Our starting design is a helical minibinder of 66 residues, set against the strands and loops of a DUF1801 domain-containing protein from Kordiimonas. Every structure and binding effect here comes from computation rather than experiment.

Target: MTIKPETVSAIMPAGFSTAVDKFLAALTHPRMADINVVRQPILAAHEELTEQVKWNAPSFCIDGDDRITMRLQPKAQVQVILHCGARAKTREGFSFDDPDRLARWIKPDRGVVDFRDQEDIATKQNAFACLVRRWAIATR

Starting binder: GITLDDVMNALTRLPSVEAKERGVLRAARALRRAGDRRLLRQVIDAFSAMYPHILTDDEIERRIRQ

Computed backbone of the complex, before any changes:
Amino acid sequence: MTIKPETVSAIMPAGFSTAVDKFLAALTHPRMADINVVRQPILAAHEELTEQVKWNAPSFCIDGDDRITMRLQPKAQVQVILHCGARAKTREGFSFDDPDRLARWIKPDRGVVDFRDQEDIATKQNAFACLVRRWAIATR
Amino acid sequence: GITLDDVMNALTRLPSVEAKERGVLRAARALRRAGDRRLLRQVIDAFSAMYPHILTDDEIERRIRQ
Repeated sequence: MTIKPETVSAIMPAGFSTAVDKFLAALTHPRMADINVVRQPILAAHEELTEQVKWNAPSFCIDGDDRITMRLQPKAQVQVILHCGARAKTREGFSFDDPDRLARWIKPDRGVVDFRDQEDIATKQNAFACLVRRWAIATR
Repeated sequence: GITLDDVMNALTRLPSVEAKERGVLRAARALRRAGDRRLLRQVIDAFSAMYPHILTDDEIERRIRQ
């Protein structure tokens, strides 16, 4: 079996779960293509990230600890919440740099990225992929 | 017994910001009265992670002391 380098760049959503696909189909969300475009860099951010439906949303977890959640309701909303889940972490001095100011930070460990439409996604896509990669590493 | 998932699934199904705000405060107060400090902490952290625009963890803690 041989995989050529240029064919590896084709987007295959590694880790897209059937459960999340079914959840999304049941929402009848008007921006399904946008949701999937945003899902891809999240799942690619770290090899240990997995996807599940939790608390009525797609949740992306490392070892069962939620780190990233897509908030897709109400209406046509597509938002990504960066957080550390419900696990208590005693980590004095945690800081995380968002140089492009992609997220609105409520606390140093809780940020929200909003994607208003397809053009907004395209504008933010590269910086967002970098942000979620760095987030997964920093909160590991 | 009642789990974090039970509480969070109930809260996330509430239809409005106002209902969610009232819901988490009611749940947190009940857990505090029951002495379930671990689940109380978990609910506060999980809700404020999901809905930081409604109430932060500090705001929930402050409100349930009143």

From binder helices 1 and 3, Leu4, Met8, Thr12, Ala46 and Met50 gather around target Trp55, to which binder Asp5 makes a hydrogen bond. Helix 3 also reaches target His83, Ala86 and Arg110. In the following loop, Pro52 rests on target Ile106, while Asp57 and Asp58 in helix 4 pair with target Lys107.

Each mutant is built from, and compared with, the reference, meaning the best design so far. Residues are the binder's unless labelled as the target's.

## Ser48Tyr and Ala49Glu

Is the effect of Ser48Tyr with Ala49Glu on predicted affinity positive, negative, or null?

Prediction: Negative. In helix 3, Ser48 hydrogen-bonds to target Arg110 and Ala49 lies against target His83. The mutant cannot be placed reliably, perhaps because the larger side chains crowd this patch.

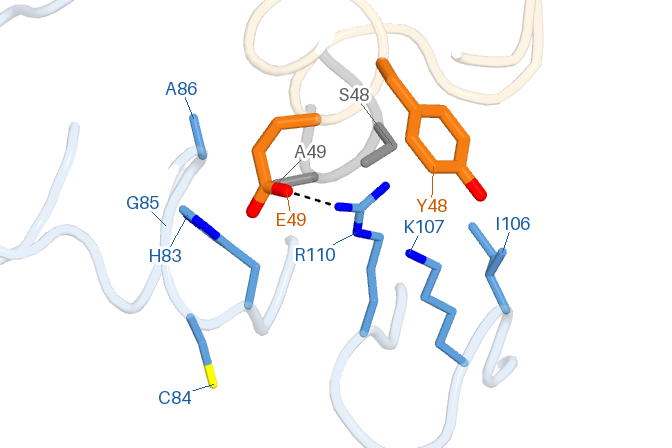
Ser48Tyr and Ala49Glu near target His83 and Arg110, with old side chains gray, new ones orange and target residues blue. In every panel, a dashed line is a polar contact in that particular model; the text counts only contacts that most of the models share.

## Ser48Thr

Does the Ser48Thr mutant show enhanced computed affinity over the reference?

Prediction: Yes, enhanced. Threonine keeps the hydrogen bond to target Arg110, and Asp5 gains a salt bridge to target Lys54. The added methyl may steady the fit. This mutant becomes the reference.

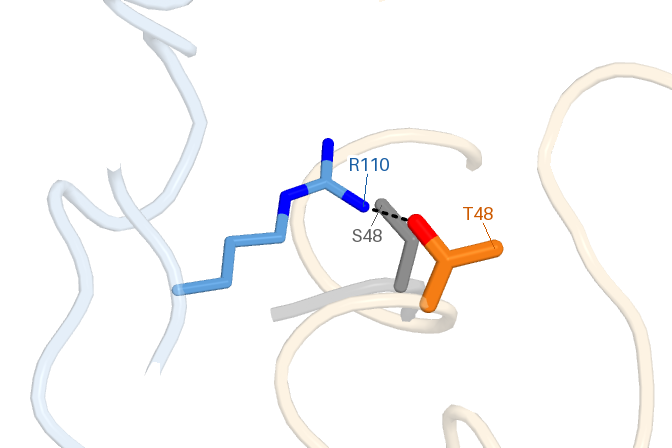
Ser48Thr beside target Arg110.

## Asp57Gln

Should we expect any binding benefit from Asp57Gln?

Prediction: None. It's a liability. Asp57 forms salt bridges with target Lys107 and Arg110. Neutral glutamine cannot, which probably explains why no dependable pose emerges.

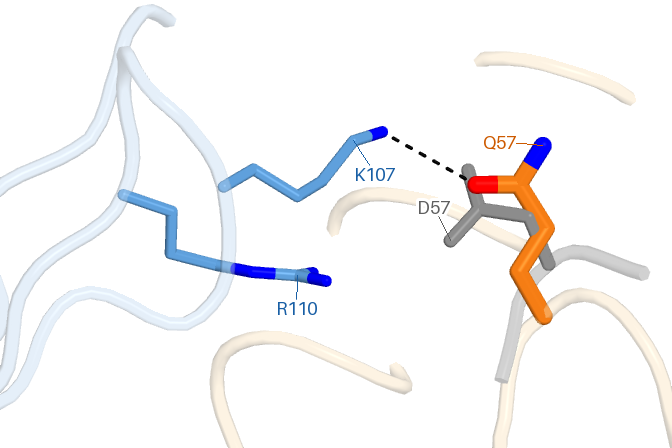
Asp57Gln with target Lys107 and Arg110.

## Met8Ile and Asp57Gln

Would trading the reference for the Met8Ile, Asp57Gln mutant improve modelled binding?

Prediction: No, a large setback. The pose is uncertain. Since Asp57Gln alone costs less, Met8Ile seems to add harm; branched isoleucine may fit target Trp55 less well than flexible methionine.

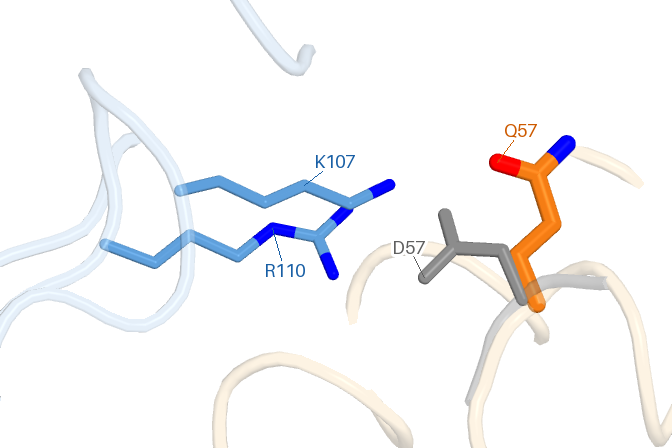
Asp57Gln near target Lys107 and Arg110, overlaid on the earlier pose.

## Gln42Leu and His53Gln

Does Gln42Leu with His53Gln improve predicted binding, or is it a liability?

Prediction: It's a serious liability. In the reference, Gln42 of helix 3 contacts target Ala86, and loop residue His53 grazes target Arg71. The mutant has no trustworthy placement, and these modest contacts don't explain why.

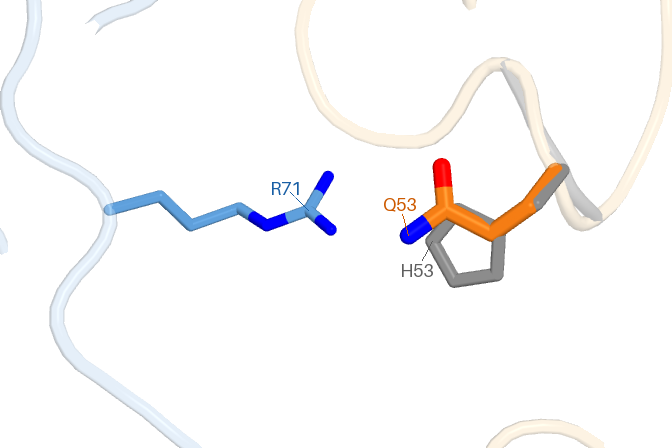
His53Gln by target Arg71, superimposed on the earlier pose.

## Asp5Ile and Asp45Trp

Claim: the Asp5Ile, Asp45Trp mutant and the reference are expected to bind about equally. True or false?

Prediction: False; the mutant binds far worse. Asp5 pairs with target Lys54, and Asp45 in helix 3 with target Arg110. Hydrophobic replacements remove both charges, plausibly why the pose is left unresolved.

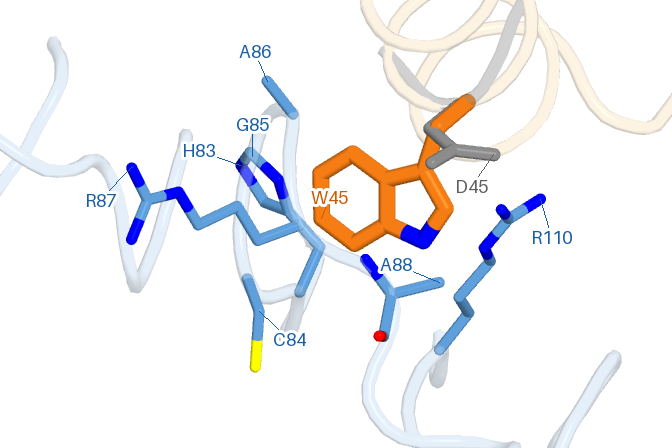
Asp45Trp near target Ala86 and Arg110, laid onto the earlier pose.

## Asp5Gly

Is the computed effect of Asp5Gly on affinity positive, negative, or null?

Prediction: Negative. Glycine has no side chain to offer target Lys54 or Trp55, and it may also loosen helix 1. No clear binding arrangement appears.

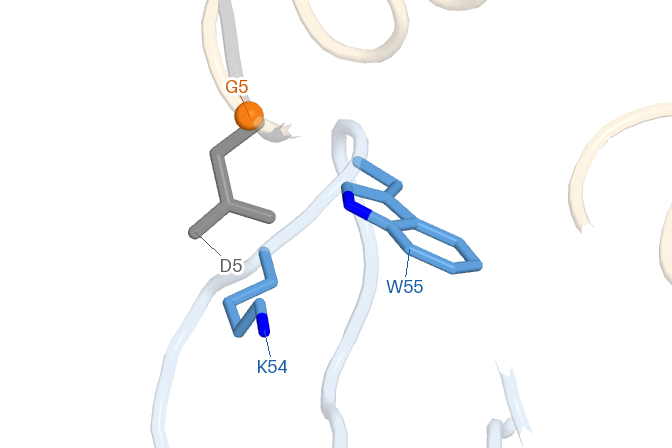
Asp5Gly with target Lys54 and Trp55, shown in the earlier pose.

## Asn9Trp

Does Asn9Trp enhance predicted affinity over the reference?

Prediction: No, it is greatly diminished. Asn9 in helix 1 hydrogen-bonds to the backbone of target Trp55. A bulky indole probably cannot reproduce that bond, and the mutant's position is uncertain.

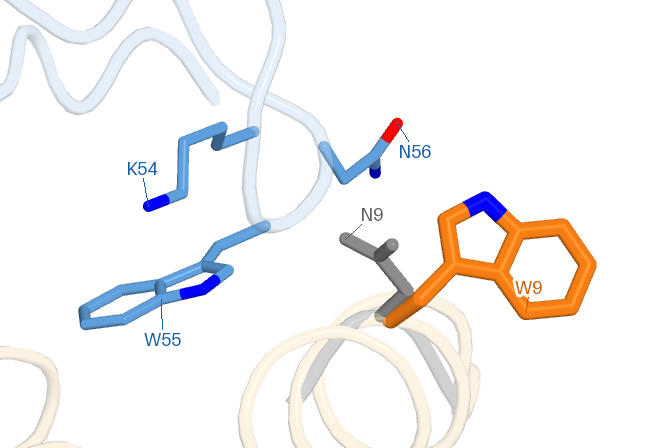
Asn9Trp by target Lys54, Trp55 and Asn56, overlaid on the earlier pose.

## Tyr51Leu

Any modelled binding benefit from Tyr51Leu?

Prediction: None. It's a liability. Tyr51 only brushes target Arg71, and leucine makes no lasting contact. Yet the binder shifts, parting Gln42 from target Ala86 and Pro52 from target Ile106. The tyrosine may help shape its loop.

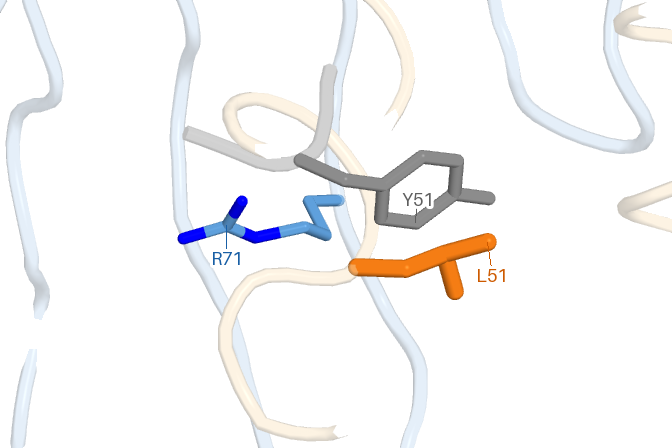
Tyr51Leu beside target Arg71.

## Thr12Ser

Would replacing the reference with the Thr12Ser mutant improve expected binding?

Prediction: Yes, an improvement. Serine gives up packing against target Asn56 but still touches target Trp55 and hydrogen-bonds to its backbone. Asn9 now also leans on that tryptophan, so losing a methyl may let helix 1 settle, although Asp5 nears the like-charged target Asp66. We carry this swap forward.

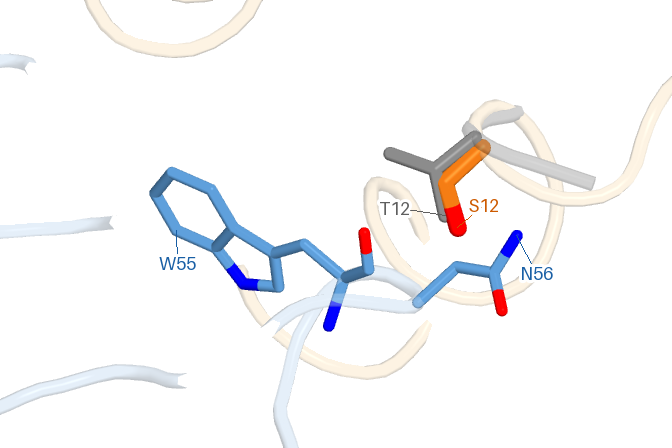
Thr12Ser with target Trp55 and Asn56.

## Asn9Ala

Does Asn9Ala improve computed binding, or is it a liability?

Prediction: It's a major liability. Alanine removes the amide with which Asn9 engages target Trp55, and no reliable pose results. Large and small replacements both fare badly, suggesting that the polar group matters.

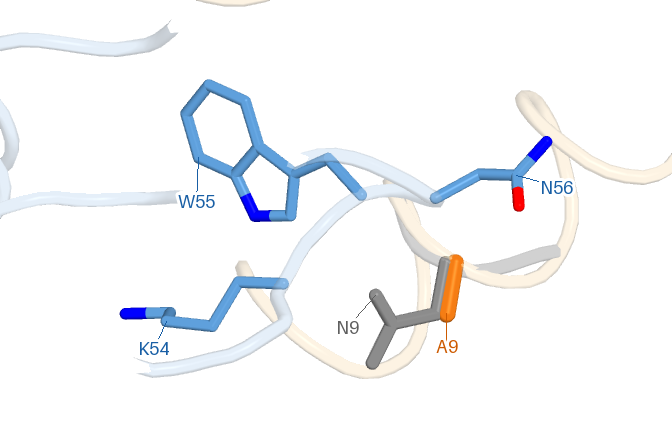
Asn9Ala near target Trp55 and Asn56, placed on the earlier pose.

## Leu4Tyr

Claim: Leu4Tyr leaves predicted binding about the same. True or false?

Prediction: False; the mutant binds far worse. Tyrosine retains leucine's contact with target Trp55 and adds target Ala86. However, Asp5 loses its hydrogen bond to that tryptophan and Asn9 its packing there. The larger ring may displace these neighbours.

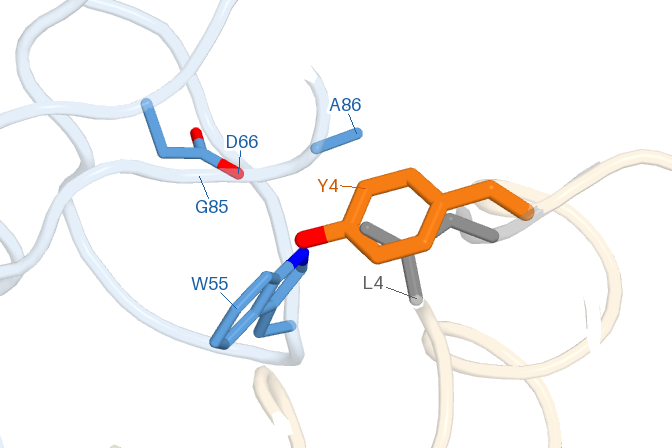
Leu4Tyr among target Trp55, Asp66 and Ala86.

## Ala46Glu

Is the effect of Ala46Glu on modelled affinity positive, negative, or null?

Prediction: Strongly negative. Like alanine, glutamate touches target Trp55, but Ser12 loses its bond to that residue's backbone and Arg13 its contact with target Asn56. A long, charged side chain probably disturbs this snug spot.

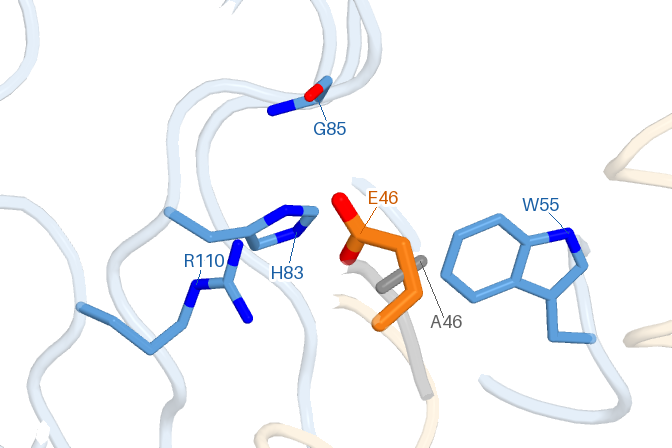
Ala46Glu near target Trp55 and His83.

## Ser12Tyr and Ala46Ser

Does the Ser12Tyr, Ala46Ser mutant show enhanced predicted affinity?

Prediction: No, sharply diminished. Both small reference residues sit against target Trp55, and the mutant finds no convincing pose. Bulk at 12, polarity at 46, or both could be responsible.

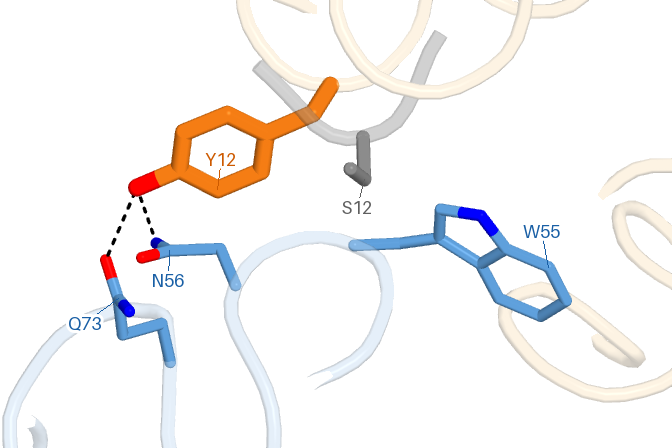
Ser12Tyr with target Trp55, Asn56 and Gln73.

## Asp5Asn

Is any binding benefit expected from Asp5Asn?

Prediction: None. It's a severe liability. Asparagine keeps the hydrogen bond to target Trp55 and avoids repelling target Asp66, but forfeits the salt bridge to target Lys54. The binder moves, and Asn9 and Arg13 lose their packing. The charge may help position helix 1.

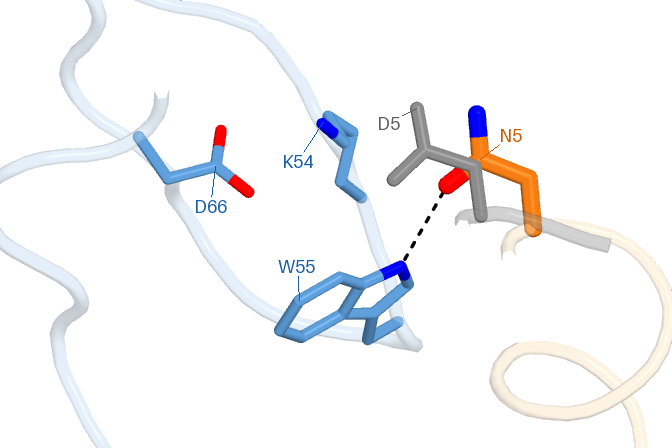
Asp5Asn among target Lys54, Trp55 and Asp66.

## His53Asp

Would adopting the His53Asp mutant improve computed binding?

Prediction: Yes, an improvement. Where histidine hardly reaches target Arg71, aspartate forms salt bridges with target Arg71 and Arg104 and contacts target Ile106. The pose shifts, bringing Pro52 onto target Ile81, Asp45 onto target Ala86, and the Thr48 backbone into a hydrogen bond with target Arg110.

Matching this basic patch apparently outweighs losing Asp5's salt bridge and Asn9's hydrogen bond. This is our new reference.

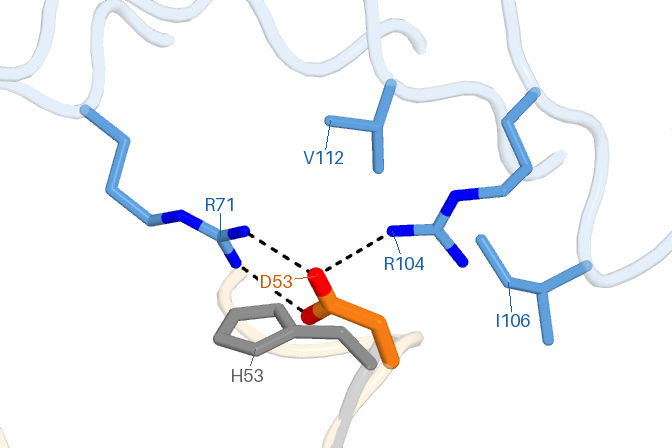
His53Asp with target Arg71, Arg104 and Ile106, the old binder laid onto the new pose.

## Pro52Phe

Does Pro52Phe improve modelled binding, or is it a liability?

Prediction: It's a large liability. Proline nestles against target Ile81, Ile106 and Arg110, whereas the mutant cannot be positioned with confidence. Phenylalanine may overfill the site or relax a loop that proline stiffens.

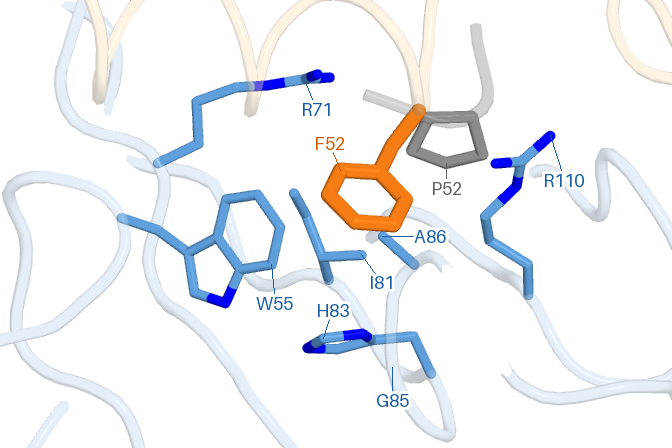
Pro52Phe near target Ile81, His83 and Arg110.

## Leu4Phe and Asp45Asn

Claim: the Leu4Phe, Asp45Asn mutant matches the reference in predicted binding. True or false?

Prediction: False; it binds far worse. Phe4 touches target Ala86 as well as target Trp55. Residue 45 trades its contact with target Ala86 for a bond from its backbone to target Arg110, and Asp58 loses its salt bridge to target Lys107. This echoes Leu4Tyr, but we cannot blame either swap alone.

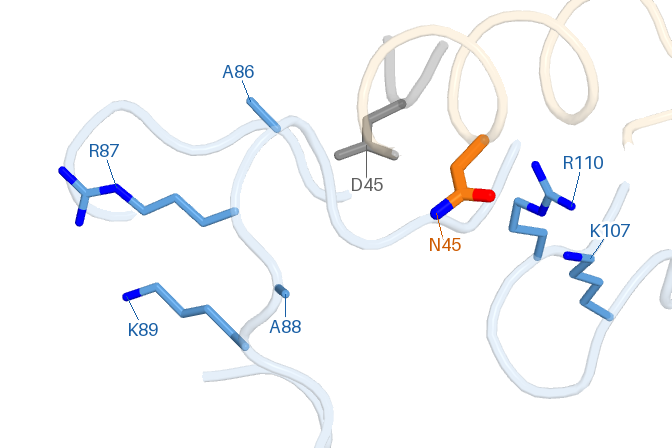
Asp45Asn near target Ala86, Lys107 and Arg110.

## Ala49Ser and Met50Trp

Is the expected effect of Ala49Ser with Met50Trp on affinity positive, negative, or null?

Prediction: Positive. Ser49 stays against target His83 and adds a hydrogen bond to the backbone of target Gly85. Trp50 keeps methionine's packing with target Trp55 and Thr69 and extends over target Lys54, Asp66 and His83. Residues 50 and 51 let go of target Arg71, while the Ser12 backbone gains a bond to target Asn56.

The hydroxyl, the broad ring or both may account for the gain. Both swaps are kept.

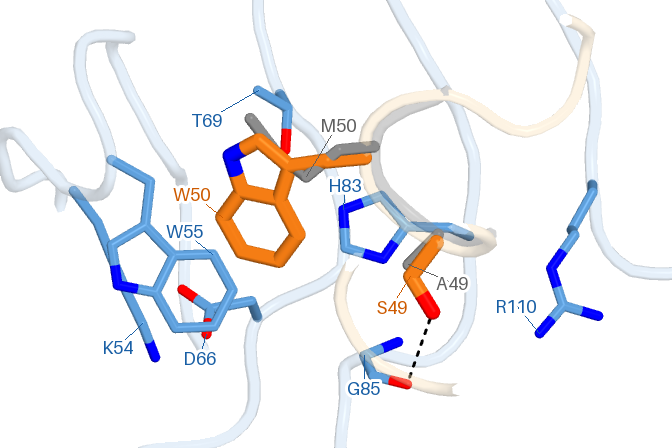
Ala49Ser and Met50Trp among target Trp55, Thr69, His83 and Gly85.

## What the target wants

The best design carries Thr12Ser, Ser48Thr, Ala49Ser, Met50Trp and His53Asp. Its interface is confidently modelled, and it is predicted to bind far better than the start.

Final binder: GITLDDVMNALSRLPSVEAKERGVLRAARALRRAGDRRLLRQVIDAFTSWYPDILTDDEIERRIRQ

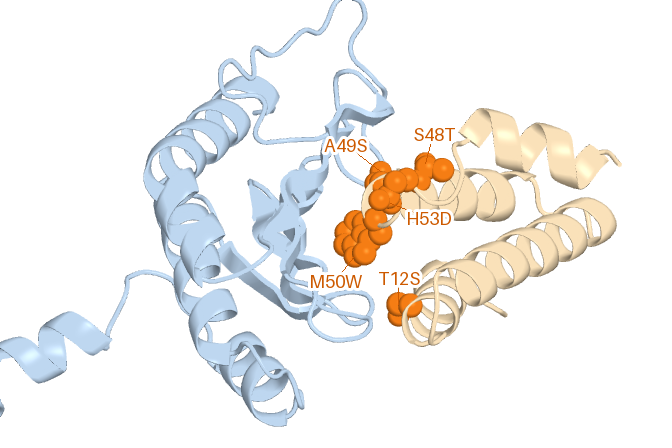
The final complex, with the target pale blue, the binder pale orange and side chains that differ from the start as orange spheres.

The predictions favor a close fit around target Trp55: aliphatic Leu4 and Met8, small Ser12 and Ala46, and polar Asp5 and Asn9. Alongside these, they prefer threonine at 48 and the combination of Ser49 and Trp50.

They also favor acids facing the target's basic strands, with Asp53 meeting target Arg71 and Arg104, and Asp57 meeting target Lys107. In the loop, Tyr51 is worth retaining, as is compact Pro52 against the target's isoleucines.

They count against aromatic bulk at 4, 9 or 52, glutamate at 46, and removing the amide at 9 or the charge at 5 or 57. A larger side chain can add a contact and still lower predicted affinity, so check what its neighbours lose.